# Swapping side chains on a minibinder for N6AMT1

A tyrosine sits at the very end of this target's chain, its large, partly polar ring coming just after the final strand. The target is the methyltransferase N6AMT1 from Chromadorea, possibly only one domain of it, and the binder is an 87-residue miniprotein.

Target sequence: MSIPTPQYRLSAIRSHDVYEPSEDTFLLIDAIEKDIKEIRSRNPRIVLEIGCGSGVVSTFVNQALGGNVTSLATDLNPHALDVTLETAKLNDIKIDVVRTDLEQGLENLTGKVDVLLFNPPYVPTDDDPKSNIELTYAGGKTGRSTLDRLLPRVPDLLSDNGVFYLVALHANNIPYLLEHSTRLKASISMELY

Starting binder: MTPREEEREKREERFENPPDDYQVIVMKDGSFVVRGQVEDPRLIIVRKSLPSDEEVEIEVLSREESREFIEEHREEVREYLRRLREV

A model of the two together, with the target as the first chain:
Amino acid sequence: MSIPTPQYRLSAIRSHDVYEPSEDTFLLIDAIEKDIKEIRSRNPRIVLEIGCGSGVVSTFVNQALGGNVTSLATDLNPHALDVTLETAKLNDIKIDVVRTDLEQGLENLTGKVDVLLFNPPYVPTDDDPKSNIELTYAGGKTGRSTLDRLLPRVPDLLSDNGVFYLVALHANNIPYLLEHSTRLKASISMELY
Amino acid sequence: MTPREEEREKREERFENPPDDYQVIVMKDGSFVVRGQVEDPRLIIVRKSLPSDEEVEIEVLSREESREFIEEHREEVREYLRRLREV
């Protein structure tokens, strides 16, 4: 009954300093798979992934929803967008990509996103990132610097039936993450110790 | 075995040996979250969805309050932890 992991080309991912599918990627996919019947019952049409990286998560979600969705993905790294398009092609699905910072430039999606996905850089760091690979994990002193820029916008992005999935660490202040936005219910869908 | 299958197996093994201490976070509507020690690093998936009529407010229970909560709600907590393991 498991939905298979999308095919991806590891050599392309590594050669372009794109974040390789890892334990966080797989935890997010497993959480979505666990919830997939409930997600389908929401009749989703628009999926948005912020920071698409290799495209594995977006591709998985598109496949799991039977291809009746518009899948959009953003990344600051143009190589991640190219890898995402390749991953989508390998799995016979379509993802529309946008090079931008978080959701900037997508104001037309206000109130329309049915599935929102974000695996932010969450590793606490003291120094500014020096490379594309460091950008994939550097979360500033709190581990939340990029996440804190998106969180206030999430309630406005989501449709009436929208759902948001976020990858986080303990150092990301879990009580804060659960309580953030008085307009949204929160729960922990899955954990990895 | 694929990388995803390897990570799933690690996750299942870990739940068979849970942390000694748990922290409970209780929400205004009576639902709750149980997590390991504050200092134990873990990766979580947070889900947020269409709001209810009420604001989400939380109470982070002390270590002692969490132990009391778990004893009072043992079956509910056991089911919660079981669900975190299943895919």

Every structure and binding outcome here is computed, and nothing has been measured. Each design is made from, and compared with, the best one so far, which I call the baseline. All swaps are in the binder.

## Asp40Glu

The Asp40Glu variant is predicted to bind less avidly than the baseline. This loop swap keeps the charge and adds a methylene. Neither version settles into a reliable pose, so contacts cannot explain the drop, and the starting binder remains the baseline.

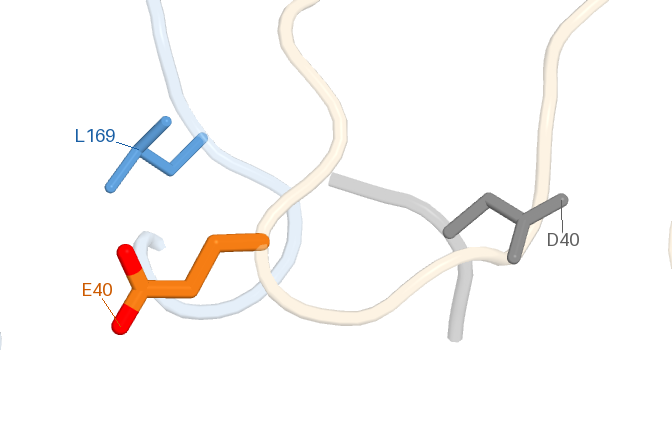
Asp40Glu near target Leu169, with the old binder laid onto the new pose, the old side chain gray, the new one orange and target residues blue. In every panel, a dashed line is a polar contact in that particular model; some don't hold up in repeat predictions, and the text doesn't count them.

## Glu7Tyr + Tyr80Glu

Following Glu7Tyr + Tyr80Glu, the complex shows greatly improved predicted binding. A defined pose now appears. Tyr7, in the binder's first helix, lies against target Glu23, Phe26, Leu27 and Leu192 and hydrogen-bonds to Asp30. A tyrosine plausibly suits this greasy patch with acidic edges, where glutamate would be repelled. Glu80, in the third helix, only grazes target Ile188. The pair shares the credit, and both swaps enter the baseline.

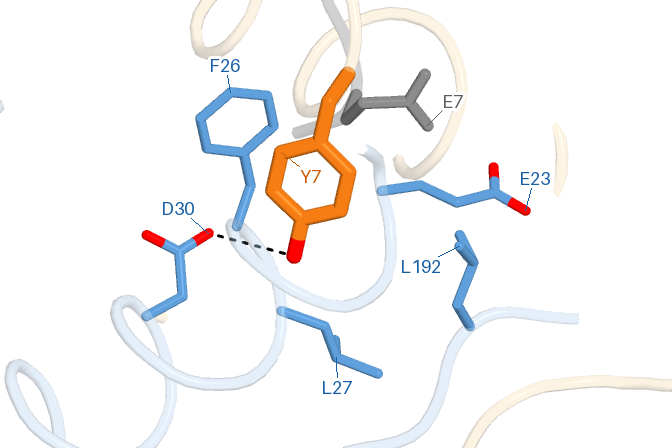
Glu7Tyr with target Glu23, Phe26, Leu27, Asp30 and Leu192.

## Phe15Tyr + Arg47Leu

Phe15Tyr + Arg47Leu helps binding in the model. In the first helix, Tyr15 keeps the ring contact with target Tyr193 and adds a hydrogen bond to the Glu191 backbone. In the third strand, Arg47 had salt bridges to target Asp35 and Glu38 but sat near the like-charged Arg42. Leu47 instead meets target Phe164, Leu184 and Ala186, and its backbone partner changes from Ser187 to Phe164, suggesting the strand has repositioned. Either swap could be responsible, and both carry forward.

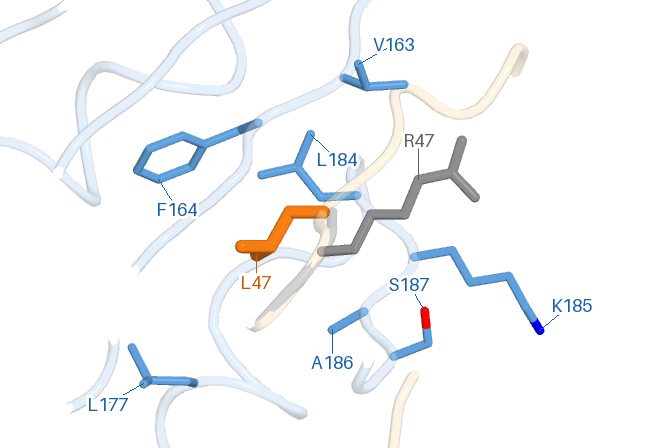
Arg47Leu with target Val163, Phe164, Leu184, Ala186 and Ser187.

## Lys48Phe

The Lys48Phe variant is expected to bind more weakly than the baseline. Lys48, in the third strand, forms a salt bridge with target Glu38. Phe48 gives that up and moves to the hydrophobic face around target Phe164, Leu166 and Leu184, while binder Ile44 loses target Leu27. The ring finds company, but apparently by pulling the strand out of place. Lys48 stays.

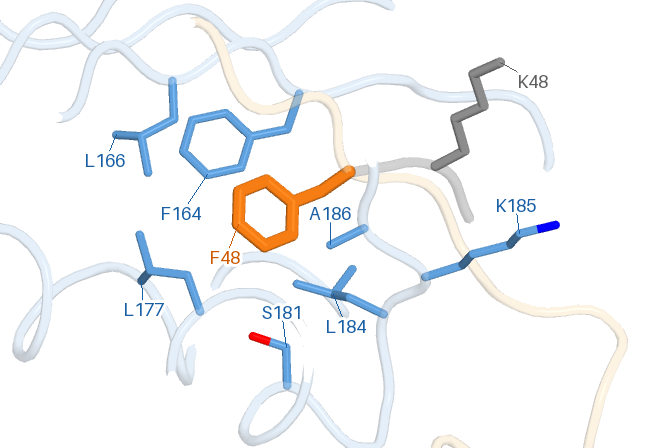
Lys48Phe with target Phe164, Leu166, Leu184 and Ala186.

## Arg83Glu

After Arg83Glu, modelled binding is essentially unchanged. Reversing this third-helix charge removes a like-charge encounter with target Lys34, but also a hydrogen bond to the Ile188 backbone. The binder's backbone bond to Lys34 survives. Gain and loss may cancel, and the baseline stands.

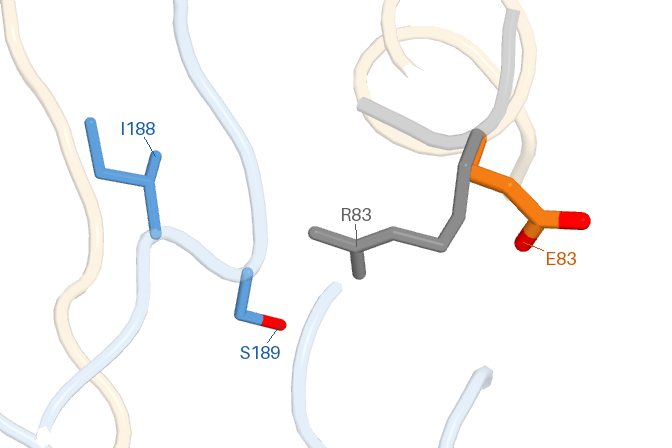
Arg83Glu beside target Ile188 and Ser189.

## Arg4Tyr + Arg14Phe

Arg4Tyr + Arg14Phe neither helps nor hurts predicted binding. In the first helix, Arg4 has salt bridges to target Asp30 and Glu33, and Arg14 to Glu23. These disappear, but Tyr4 still touches target Phe26 and hydrogen-bonds to Asp30, while Phe14 rests on Glu191 and Tyr193. Aromatic packing seems able to stand in for the charges in this pose. Neither swap is kept.

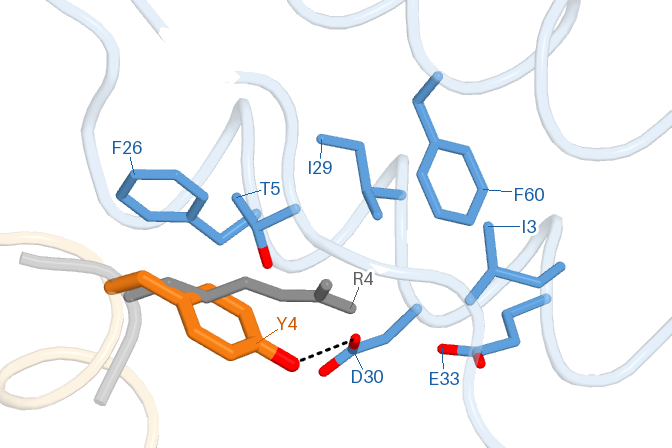
Arg4Tyr with target Thr5, Phe26, Asp30 and Glu33.

## Val33Ala

The Val33Ala variant is predicted to bind about as well as the baseline. Val33, in the second strand, touches target Leu178 and Ile188, and the shorter alanine reaches only Ile188. Binder Arg35 meanwhile gains packing on target His170. The Leu178 contact looks dispensable, but with no improvement Val33 remains.

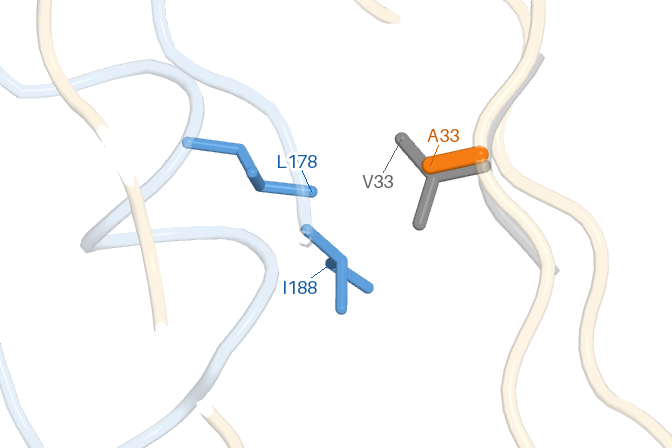
Val33Ala with target Leu178 and Ile188.

## Ile44Pro

Following Ile44Pro, computed binding improves greatly. Ile44, early in the third strand, sits on target Leu27, Leu28 and Ala31 and pairs with the backbone of Ser189 and Met190. Pro44 sits farther along, against target Asp24, Leu27 and Leu192, and binder Val38 and Pro41 now reach target His170.

The strand appears to slide by two residues. Binder Val46 takes over much of Ile44's old seat, Leu47 pairs with target Leu166, and Lys48 with Ser187. Proline has no backbone NH to donate, so it may disfavor the old pairing while fitting the new one. This becomes the baseline.

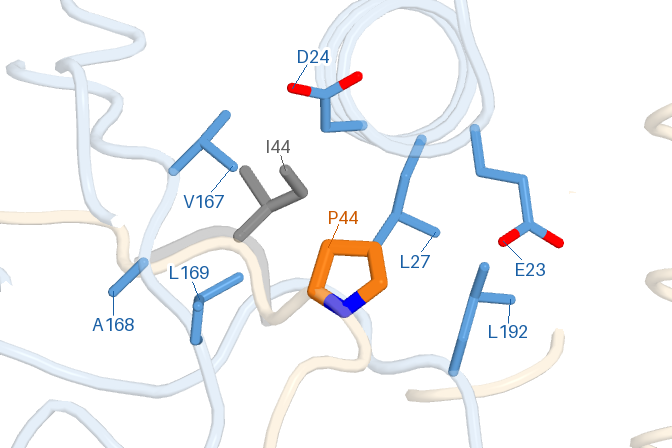
Ile44Pro with target Asp24, Leu27 and Leu192, the old binder laid onto the new pose.

## Val46Leu + Leu84Tyr

Val46Leu + Leu84Tyr badly hurts predicted binding. Val46 nestles against target Leu27, Leu28, Ala31 and Ser189, and Leu84, in the third helix, covers Ile188 and Ser189. With both enlarged, no dependable pose remains. Crowding is a reasonable guess, though neither swap can be blamed alone. Both are dropped.

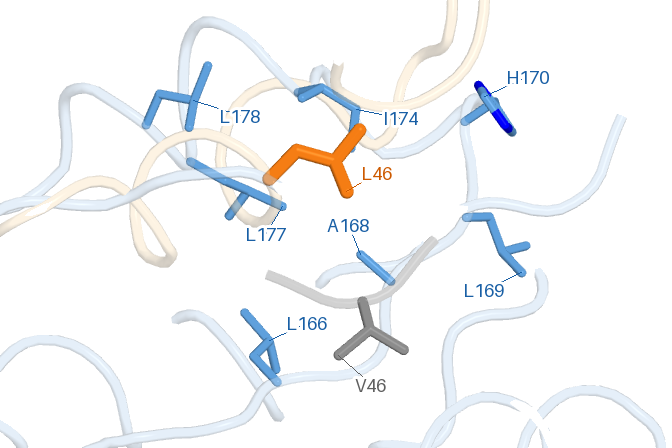
Val46Leu with target Leu166, Ala168, Ile174 and Leu177, the variant laid onto the earlier design's pose.

## Tyr7Glu + Leu50Pro

The Tyr7Glu + Leu50Pro variant is predicted to bind less avidly than the baseline. Glu7 loses the hydrogen bond to target Asp30 and puts a negative charge beside Glu23, and binder Arg14 loses its salt bridge to that residue. Pro50, in the third strand, keeps a backbone bond to target Lys185 but leaves Val163. New salt bridges from binder Arg8 to target Asp30 and Glu33 evidently do not compensate, so the baseline holds.

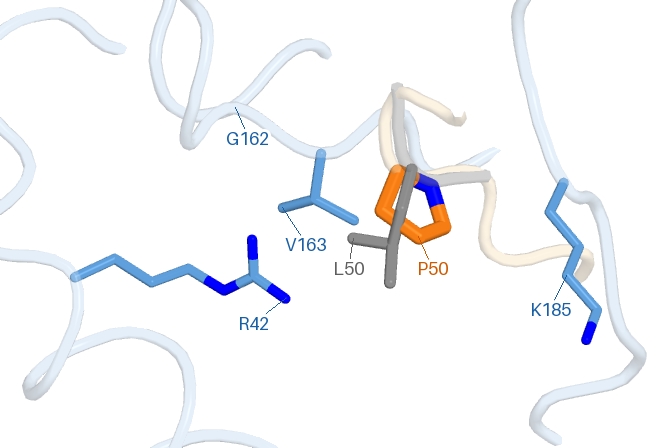
Leu50Pro with target Arg42, Gly162, Val163 and Lys185.

## Arg35His + Arg42Leu

With Arg35His + Arg42Leu, modelled binding is severely impaired. Binder Arg35, in the second strand, hydrogen-bonds to target His170 and lies along Ile174 and Ile188. Binder Arg42, in a loop, rests on target Leu169. The variant has no reliable pose to inspect. Lost reach or lost positive charge could matter, but that is speculation. Both arginines stay.

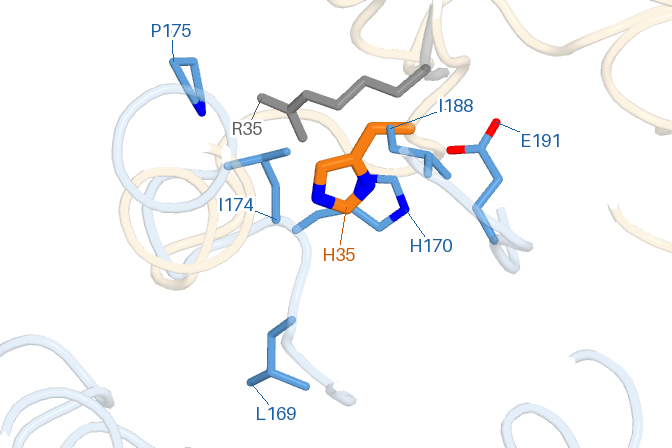
Arg35His with target His170, Ile174 and Ile188, the variant laid onto the earlier design's pose.

## Tyr7Glu + Tyr15Phe

Tyr7Glu + Tyr15Phe hurts binding sharply in the prediction. Glu7 again crowds the charge of target Glu23. Phe15 keeps target Tyr193 but loses Leu192 and, lacking a hydroxyl, the bond to the Glu191 backbone. Binder Arg14 also comes away from target Leu192 and Tyr193. The drop is larger than when Tyr7Glu came with Leu50Pro, which hints that the Tyr15 hydroxyl helps seat the helix. Both tyrosines stay.

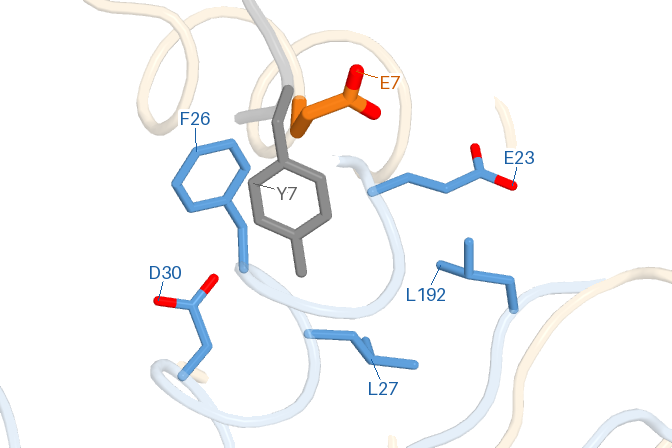
Tyr7Glu with target Glu23, Phe26, Leu27, Asp30 and Leu192.

## Arg14Trp + Arg42Phe

The Arg14Trp + Arg42Phe variant is expected to bind far less avidly than the baseline. Binder Arg14 pairs with target Glu23 and lies over Leu192 and Tyr193, while binder Arg42 touches Leu169. With rings at both positions, the pose becomes uncertain. Phe14 was tolerated in an earlier pose, whereas both designs that replace binder Arg42 lose their pose. That casts suspicion on position 42 without isolating it. Neither swap is kept.

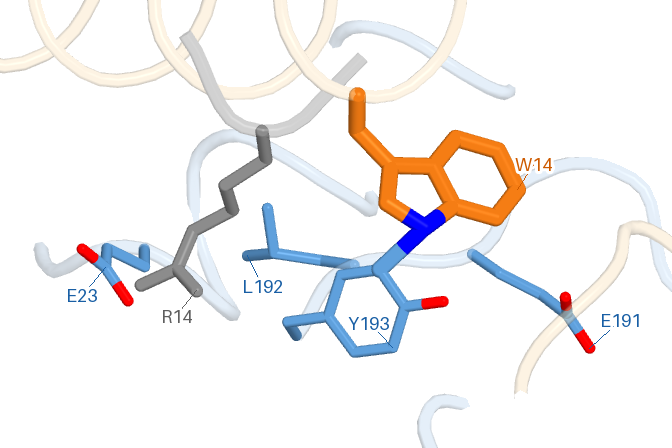
Arg14Trp with target Glu23, Glu191, Leu192 and Tyr193.

## Arg35Lys + Leu50Met

Following Arg35Lys + Leu50Met, predicted binding is much the same. Lys35 keeps the hydrogen bond to target His170 and the packing on Ile174 and Ile188. Met50 reproduces leucine's contacts with target Val163 and the Lys185 backbone. Similar chemistry seems to do the same jobs, and the baseline is unchanged.

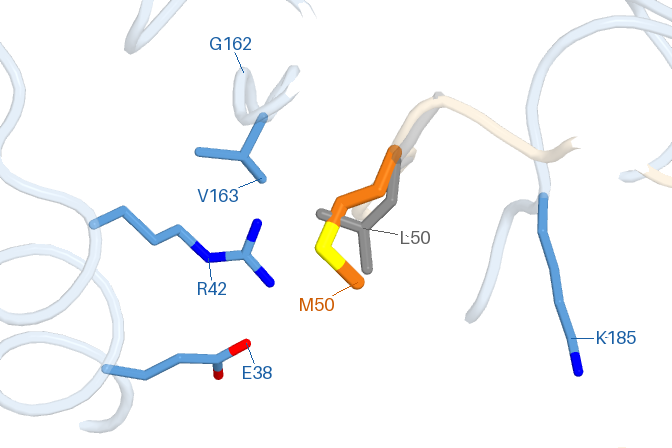
Leu50Met with target Glu38, Arg42, Val163 and Lys185.

## Tyr15Ala + Leu43Pro

Tyr15Ala + Leu43Pro does heavy damage to computed binding. Ala15 makes no lasting contact, giving up target Glu191, Leu192 and Tyr193. Pro43, in the loop before the third strand, keeps target Tyr193 but loses Leu192 and leucine's backbone bond to His170, perhaps for want of an NH. Both swaps loosen the hold on the target's tail, and both are discarded.

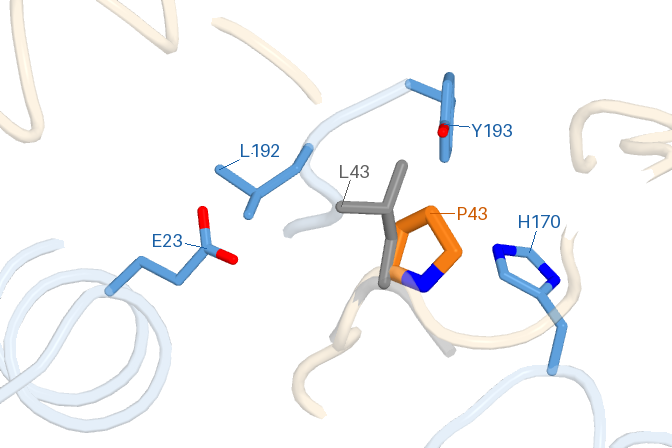
Leu43Pro with target Glu23, His170, Leu192 and Tyr193.

## Arg14Lys + Arg35Gln

The Arg14Lys + Arg35Gln variant is predicted to bind less well than the baseline. Lys14 still lies on target Leu192 and Tyr193 but, despite its charge, makes no salt bridge to Glu23. Gln35 keeps the bond to target His170 yet loses Ile188, and binder Tyr15 slips off Leu192. Shorter reach may explain the decline, and the arginines remain.

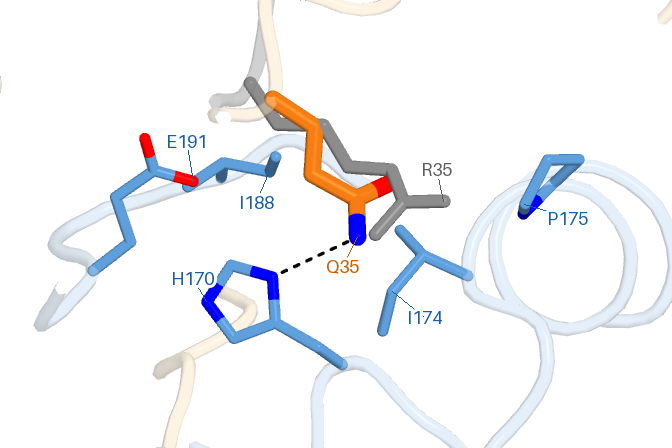
Arg35Gln with target His170, Ile174 and Ile188.

## Arg11Gln + Leu47Tyr

After Arg11Gln + Leu47Tyr, modelled binding is greatly impaired. Gln11, in the first helix, keeps target Leu192 but loses the salt bridge to Asp30. Tyr47 retains leucine's contacts with target Leu166, Leu177 and Ile188 and adds Ala168, Ile174 and Leu178. However, binder Tyr15 loses both Glu191 and Leu192 on the target. The missing charge or the bulkier ring may displace the helix, so wider contact need not mean a better fit. Neither swap is kept.

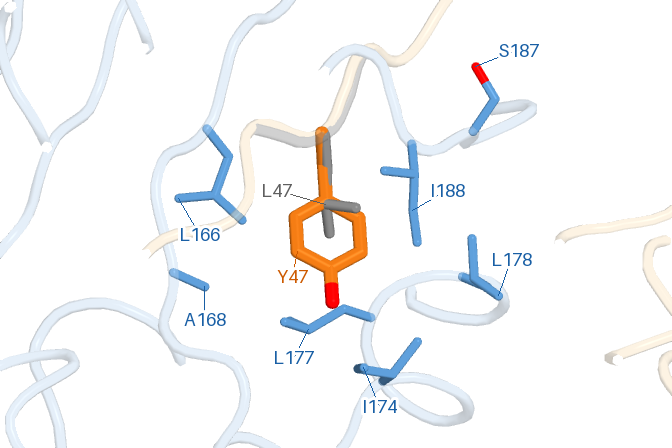
Leu47Tyr with target Leu166, Ala168, Ile174, Leu177, Leu178 and Ile188.

## What this target wants from a binder

The best design overall carries Glu7Tyr + Phe15Tyr + Ile44Pro + Arg47Leu + Tyr80Glu. It has a confidently modelled interface and is predicted to bind far better than the starting binder.

Final binder: MTPREEYREKREERYENPPDDYQVIVMKDGSFVVRGQVEDPRLPIVLKSLPSDEEVEIEVLSREESREFIEEHREEVREELRRLREV

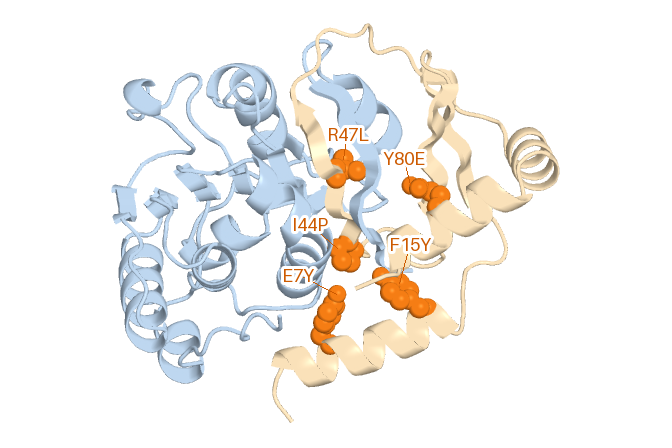
The whole final complex, with the target pale blue, the binder pale orange and side chains that differ from the start as orange spheres.

The predictions favor a binder strand that pairs with target backbone on both sides, along Phe164 to Ala168 and Lys185 to Leu192. Proline at binder position 44 appears to set the register, supported by Leu43's backbone bond to target His170. Modest aliphatic side chains at 46 and 47 meet the hydrophobic surfaces, and Lys48 faces target Asp35 and Glu38.

On the first helix, the models favor tyrosine at 7, for target Phe26 and Asp30, and at 15, for the tail ending in Tyr193. Arginines at 11 and 14 complement target Asp30 and Glu23. Elsewhere, binder position 35 suits a long, basic side chain, and Arg42 is safest left alone. Positions 33, 50 and 83 show some tolerance.

The predictions argue against phenylalanine at 48 and, from paired swaps only, against an acid at 7, trimming Tyr15, proline at 43 and extra bulk at 46, 47 or 84.